Redesigning a Nanobody Against an Acyl-CoA Thioesterase

The target is an acyl-CoA thioesterase from Alphaproteobacteria; the sequence may be one domain of it.

Target sequence: MTALATSFETAFLHTQAVEEDDIDFMGHVNNLVYLRWAGEMAERHWQAVASDDLQAAGLWVVLRHEIDYLRELKRGEEVELRTWVDPVKGVRCPRHVDIRKAGADKPSARVLTTWTFIDAETHRPKRLPPEMKALFGM

Starting nanobody, numbered sequentially along the chain: QVQLVESGGGLVQVGGSLRLSCVVSGSVFSLLNIGWYRQAPGKRREMVADIDTGGIPFYAGSVKGRFTISRDNAKKTSYLQMNNVKPEDTGVYYCRLGQMGYYWGQGTQVTVSS

Here is the predicted structure of the unmutated complex.
Amino acid sequence: MTALATSFETAFLHTQAVEEDDIDFMGHVNNLVYLRWAGEMAERHWQAVASDDLQAAGLWVVLRHEIDYLRELKRGEEVELRTWVDPVKGVRCPRHVDIRKAGADKPSARVLTTWTFIDAETHRPKRLPPEMKALFGM
Amino acid sequence: QVQLVESGGGLVQVGGSLRLSCVVSGSVFSLLNIGWYRQAPGKRREMVADIDTGGIPFYAGSVKGRFTISRDNAKKTSYLQMNNVKPEDTGVYYCRLGQMGYYWGQGTQVTVSS
Repeated sequence: MTALATSFETAFLHTQAVEEDDIDFMGHVNNLVYLRWAGEMAERHWQAVASDDLQAAGLWVVLRHEIDYLRELKRGEEVELRTWVDPVKGVRCPRHVDIRKAGADKPSARVLTTWTFIDAETHRPKRLPPEMKALFGM
Repeated sequence: QVQLVESGGGLVQVGGSLRLSCVVSGSVFSLLNIGWYRQAPGKRREMVADIDTGGIPFYAGSVKGRFTISRDNAKKTSYLQMNNVKPEDTGVYYCRLGQMGYYWGQGTQVTVSS
């Protein structure tokens, strides 16, 4: 069983180019695009680690995004996206996404997203099944 | 049991318009992102549009300016308005609900004829 990444150094990595549609009228990556990329990283990481049964076990909902906009990303640049998780805190599952120009020492954006797992019928927070908890290194 | 049912597909002439609907069973609709994907014969399923719980849309570059996604939480429905359609818009259109873990519809065929 493969666990989720838990640090920047062991992060789940994806590299992609900035596309023309990611750019706002000022020539830089649109602020909302960073949120989309962060969500896509969570999806990629979860799909890479979680079995089909665990992916079907419930629903993930975002409670909160916190974003630091630190450096611009421009048309045509290659972007490194790294994601990892913190230990689960009750029903809260914090996830980090670091977004930076390929090869850069410093991030362009840092995203912290608080996820929670809910029951699809009741919409109430649901404790992670033991097999799912194991993916978080618990 | 969340189910997604697409409708509104069919034959449309190049340059024409078509409106797709995705009705979702279940009260979870308003808590999750909903999006539209399409698959042409012999190609991978690709994102067309997505709309988050706050109503912020995202579009594939190939449809931006021509397609509009919306959602109506009261009706548990997402709409995809397809304007100025092109032959490359032909395919099966699927709706998808979720962020990490997804429900998919069965799909509705859209065929653009010259």

Every structure and every outcome below is a computer prediction, and none has been tested in the lab.

Design 1. The change was V28I, in CDR1 of the binder. In the starting model, V28 packed against the target's L59 and H123, and its backbone made a hydrogen bond to H123. Isoleucine is also nonpolar, only slightly larger. The swap is predicted to be tolerated, with computed binding about level, so the starting design stayed the current lead. I28 kept its packing on H123 and picked up I118, but lost L59 and the backbone hydrogen bond. Elsewhere, the binder's M100 gained contact with E43. The like-for-like nonpolar character probably explains why so little changed overall.

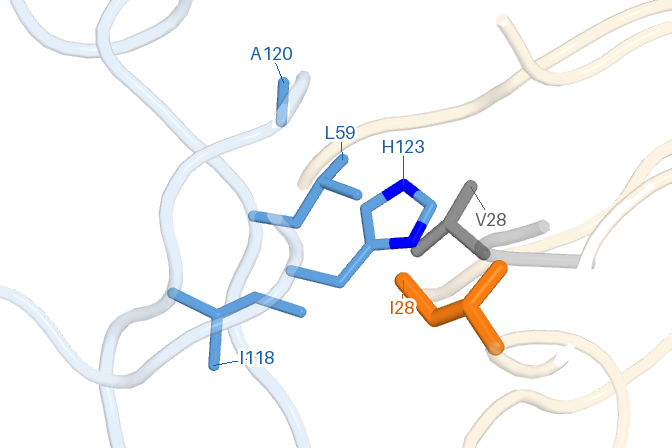
Close-up of V28I, with the old side chain in gray, the new one in orange and the target's L59, I118, A120 and H123 in blue. Dashes in these pictures mark polar contacts in a single prediction; some don't hold up in repeat predictions, and the text doesn't count them.

Design 2. The same position was changed again, this time to an acid: V28E. The valine being replaced was the one resting on L59 and H123, with its backbone bonded to H123. Predicted affinity fell by a large margin, and the current lead was unchanged. The model gave no dependable placement for E28, so its new contacts can't be read. A likely reason is that a negative charge is costly where valine had offered a nonpolar surface to L59.

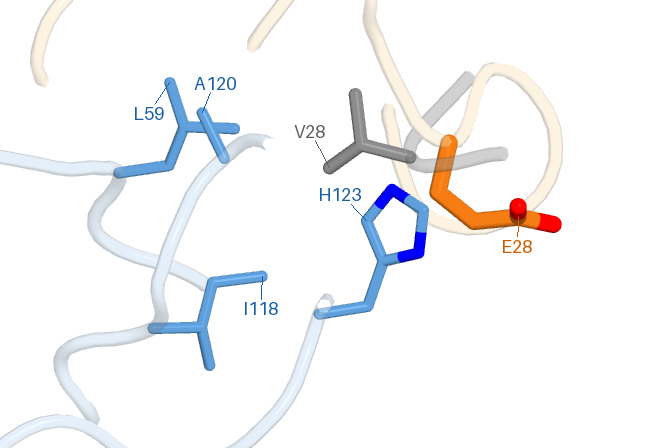
Close-up of V28E beside the target's L59, I118, A120 and H123.

Design 3. Two changes came together: F58P in CDR2 and Y103K in CDR3. In the lead, F58 packed against the target's R36, while Y103 packed against L59. The pair is predicted to bind worse, and neither change was kept. Neither new residue was placed reliably. Both swaps remove an aromatic ring from the interface, which may be the common problem, but this design can't show which of them did the harm.

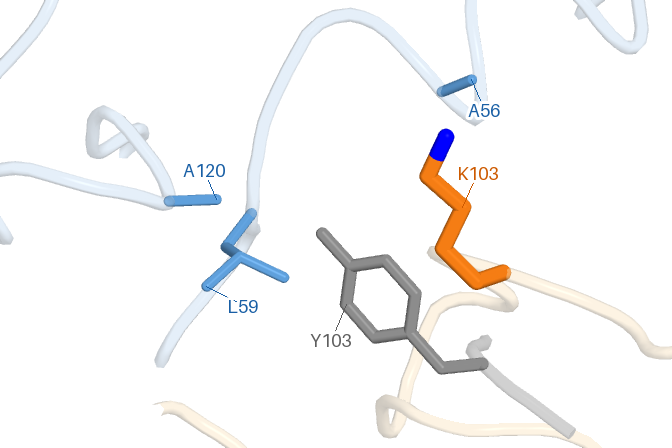
Close-up of Y103K, one of the two changes, with the target's A56, L59 and A120.

Design 4. V28R put a positive charge at position 28, in place of the valine that packed on L59 and H123. Computed binding went down, so the lead kept its valine. R28 had no trustworthy position in the model. Arginine is long and charged, and probably a poor substitute for a compact nonpolar side chain here.

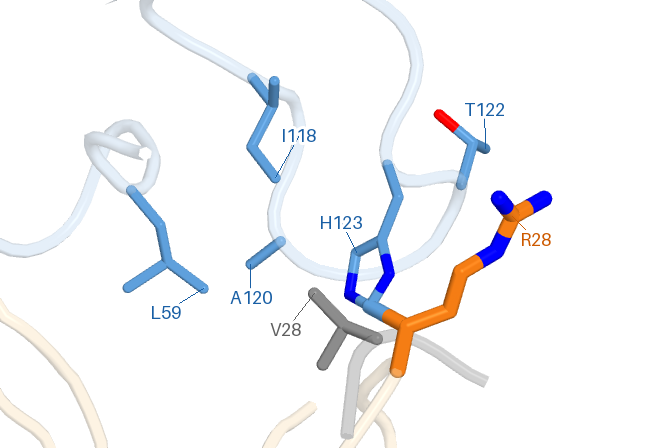
Close-up of V28R with the target's L59, I118, A120, T122 and H123.

Design 5. F58E was tried on its own. F58 lay against R36, a positively charged residue on a target helix, so an acid might look like a natural partner. The change is nevertheless predicted to be damaging, and F58 remained in the lead. The model offered no firm contacts for E58. The likely inference is that the broad, nonpolar surface of phenylalanine is worth more here than an opposite charge.

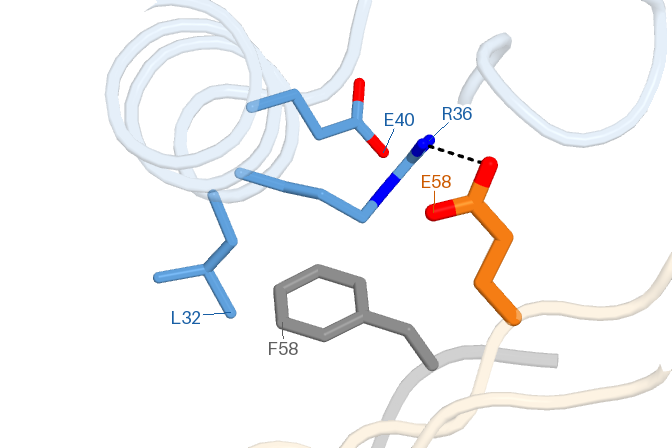
Close-up of F58E with the target's L32, R36 and E40.

Design 6. V28H was paired with Y102R. V28 had its usual contacts with L59 and H123, and Y102, in CDR3, packed against the acidic E43. Predicted affinity fell, and both changes were dropped. Neither H28 nor R102 settled into a clear position. An arginine facing E43 has a favorable charge on paper, so charge alone doesn't account for the result, and the two effects can't be separated.

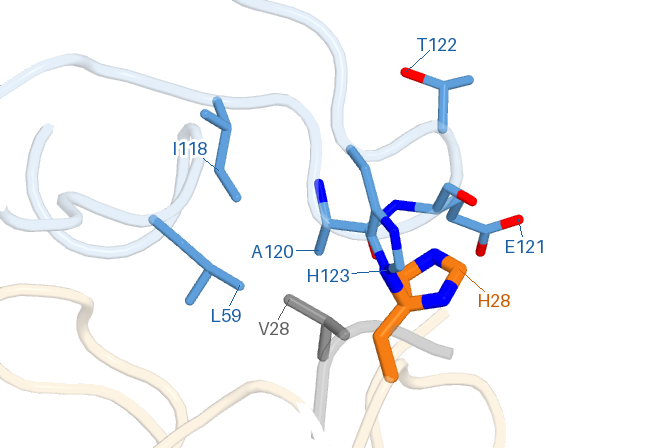
Close-up of V28H, one of the two changes, with the target's L59, I118, A120, E121, T122 and H123.

Design 7. Y102L tested position 102 alone, replacing the tyrosine that packed against E43. This too is predicted to bind worse, and the lead stood. No confident contacts could be assigned to L102. Leucine lacks tyrosine's ring and its polar hydroxyl, so it probably has less to offer beside an acidic residue.

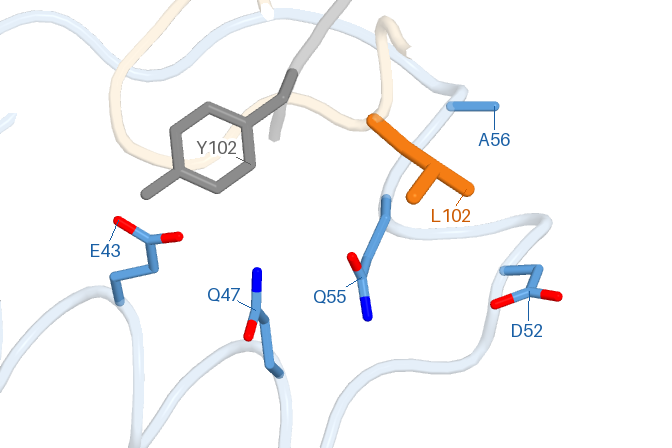
Close-up of Y102L with the target's E43, Q47, D52, Q55 and A56.

Design 8. S27F replaced a small polar residue in CDR1 with a large aromatic one. S27 made hydrogen bonds to the target's H123, one of them from its backbone. Computed binding went down, and serine was retained. F27's placement was too uncertain to interpret. Its side chain is much bulkier and can't form hydrogen bonds of the ordinary kind, a plausible handicap next to H123.

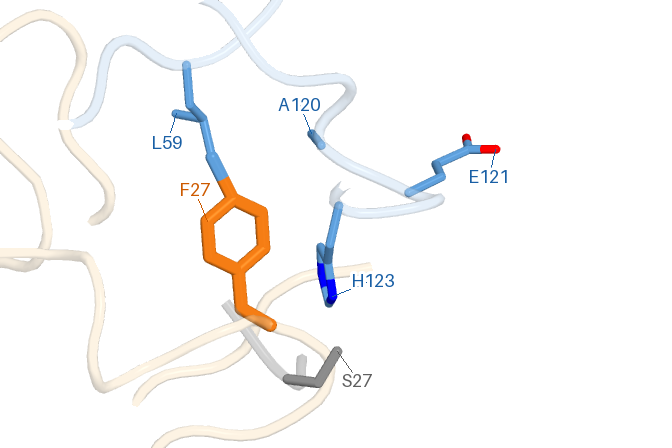
Close-up of S27F with the target's L59, A120, E121 and H123.

Design 9. S27N came with Y103N. The lead's S27 was hydrogen-bonded to H123, and its Y103 packed on L59. Together the changes are predicted to be severely damaging, and neither was carried forward. The model was unsure of both asparagines. Asparagine can hydrogen-bond, so polarity at position 27 isn't obviously the trouble; losing the aromatic ring at 103 may matter, though the pairing leaves that open.

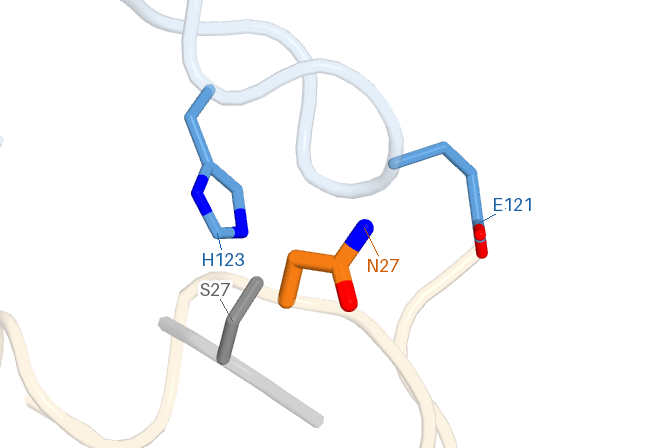
Close-up of S27N, one of the two changes, with the target's E121 and H123.

Design 10. F58Y in CDR2 was combined with Q99I in CDR3. F58 packed on R36, and Q99 packed on W115, a residue in one of the target's strands. The double change is predicted to bind worse, and the lead stayed as it was. Y58 and I99 both lacked a reliable placement. Tyrosine is close to phenylalanine in shape, while isoleucine gives up glutamine's polar group, so Q99I is perhaps the likelier culprit, but nothing here isolates it.

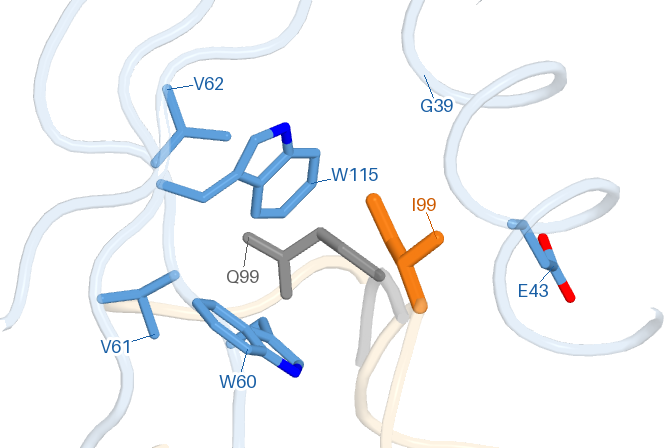
Close-up of Q99I, one of the two changes, with the target's G39, E43, W60, V61, V62 and W115.

Design 11. S27I tried a branched nonpolar residue where S27 had been hydrogen-bonding to H123. Predicted affinity fell, and the change was set aside. I27 couldn't be positioned with confidence. Like phenylalanine, isoleucine is larger than serine and has no polar group, which may be why it fared poorly.

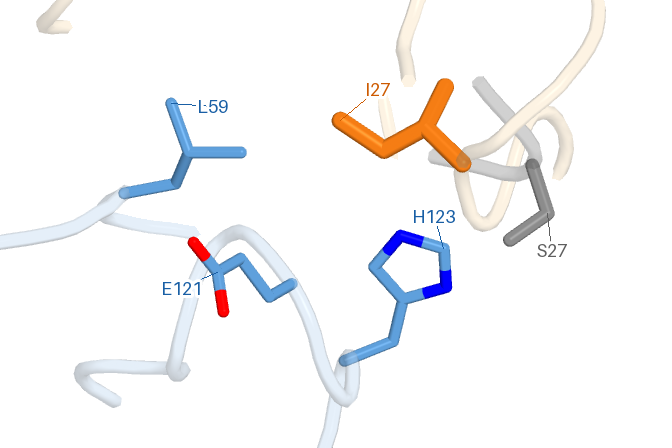
Close-up of S27I with the target's L59, E121 and H123.

Design 12. D50Y replaced an acid in CDR2 with an aromatic residue. D50 had no steady contact with the target. The change is predicted to be advantageous, and D50Y became part of the current lead. Y50 itself made only a marginal contact with R36. More shifted at Q99, which moved off W115, packed on G39 and E43, and gained a hydrogen bond to the backbone of G39; the backbone hydrogen bond from G61 to D21 disappeared. An aromatic ring can pack against arginine, but so slight a contact probably isn't the whole explanation.

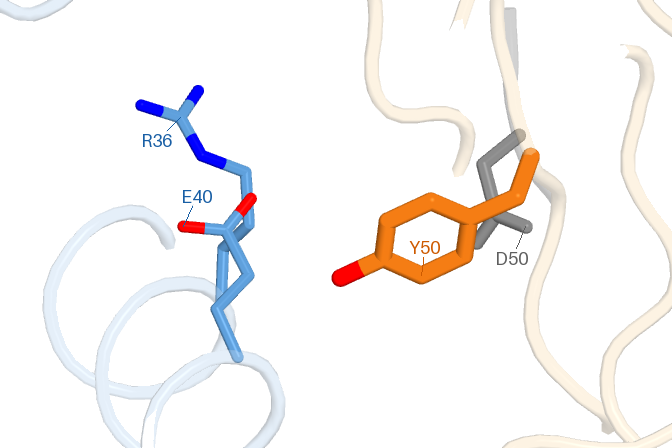
Close-up of D50Y with the target's R36 and E40.

Design 13. M100V shortened a central CDR3 side chain. M100 packed on A42, W46, W60 and W115, and shared a backbone-to-backbone hydrogen bond with W60. Computed binding went up by a large margin, so M100V joined D50Y in the lead. V100 kept every one of those contacts. Y103 gained hydrogen bonds to H123 and to the backbone of A120, while S27 and V28 lost their hydrogen bonds to H123 and L31 lost its packing there. The smaller valine may simply fit this pocket of tryptophans more comfortably.

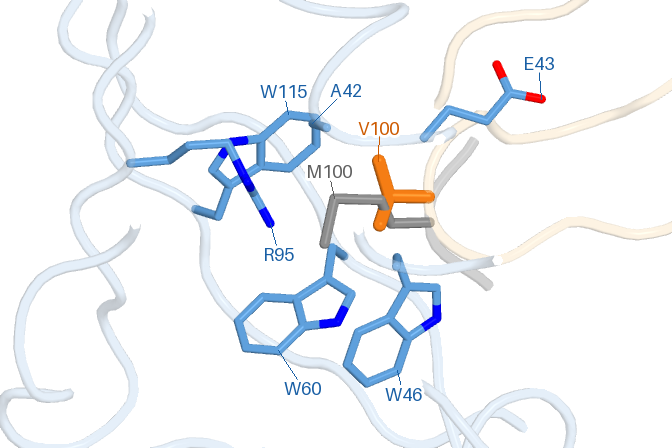
Close-up of M100V with the target's A42, E43, W46, W60, R95 and W115.

Design 14. V100F went the other way in size at the same position, replacing the valine that packed among A42, W46, W60 and W115. It is predicted to bind worse than the lead, so V100 was kept. F100 held the same packing and added E43, but the backbone hydrogen bond with W60 was gone. L31 regained H123, F58 reached L35 and Q99 returned to W115; against that, Q99 lost E43, Y102 lost a hydrogen bond to Q47, and Y103 lost the one to A120's backbone. The bulk of phenylalanine is the probable cause, since more packing at position 100 didn't compensate.

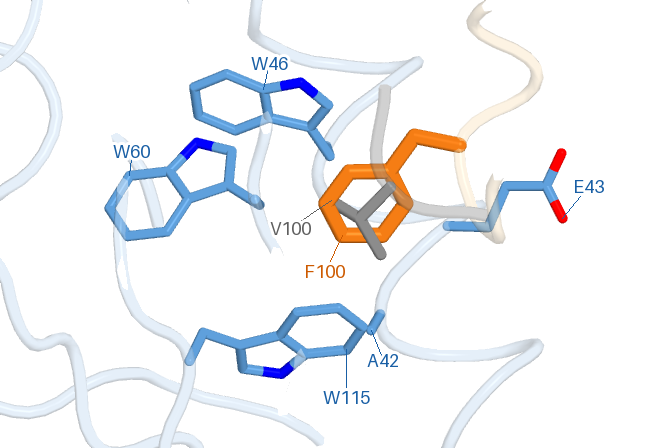
Close-up of V100F with the target's A42, E43, W46, W60 and W115.

Design 15. R96Q removed a positive charge from CDR3. R96 formed a salt bridge with the target's E43. Predicted affinity dropped sharply, and the arginine stayed. Q96 had no dependable pose. Glutamine is polar but uncharged, so it can't replace the salt bridge, which is the likely reason for the loss.

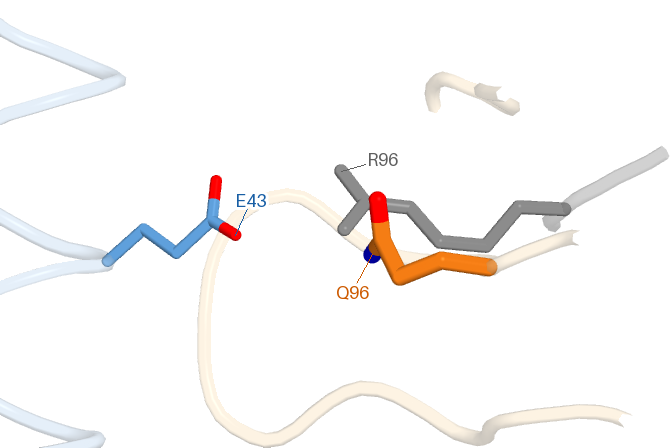
Close-up of R96Q with the target's E43.

Design 16. N33Q in CDR1 was combined with P57S in CDR2. Neither N33 nor P57 had a steady contact with the target. The pair is predicted to bind better, and both changes entered the lead. Q33 and S57 still made no steady contact of their own. Instead, F58 gained packing on L35 and V100 gained E43. The contacts don't reveal how the changes produced this, or whether one mattered more.

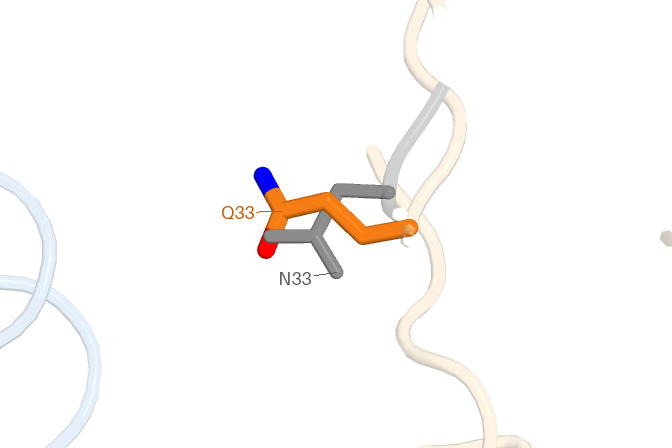
Close-up of N33Q, one of the two changes, with no target residue near enough to be drawn.

The last lead is the best design overall, predicted to bind far better than the start. It carries D50Y, M100V, N33Q and P57S.

Final nanobody: QVQLVESGGGLVQVGGSLRLSCVVSGSVFSLLQIGWYRQAPGKRREMVAYIDTGGISFYAGSVKGRFTISRDNAKKTSYLQMNNVKPEDTGVYYCRLGQVGYYWGQGTQVTVSS

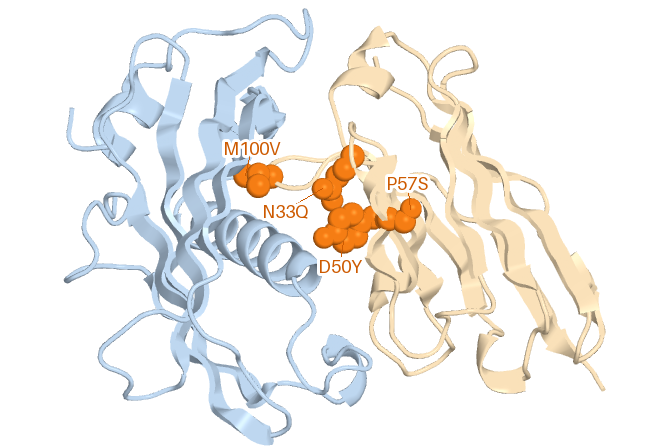
The whole final complex, with the target in pale blue, the binder in pale orange and the side chains that differ from the start as orange spheres.

What this target wants from a binder

The predictions favor a CDR3 that combines one charge with a compact nonpolar center. Position 96 should keep its arginine, paired with E43; losing the charge was very costly. Position 100 calls for a modest nonpolar side chain among A42, W46, W60 and W115: valine did better than either methionine or phenylalanine. Tyrosine is the safer choice at 102, where leucine alone did worse. At 103, keep the tyrosine that meets L59, A120 and H123, though its replacements were only tried alongside other changes. Q99, which contacts G39 and E43 in the final model, also merits keeping, with the same caution.

In CDR2, F58 covers L32, L35 and R36, and an acid there is predicted to hurt despite the nearby arginine. Tyrosine at 50 helped, and in the final model it packs on R36.

In CDR1, position 28 suits a nonpolar residue such as valine or isoleucine, and charges should be avoided. Position 27 favors small serine over bulky nonpolar residues, although its hydrogen bonds to H123 were absent from the later, better models. Finally, N33Q and P57S show that residues without direct contacts can still matter, for reasons these models leave unexplained.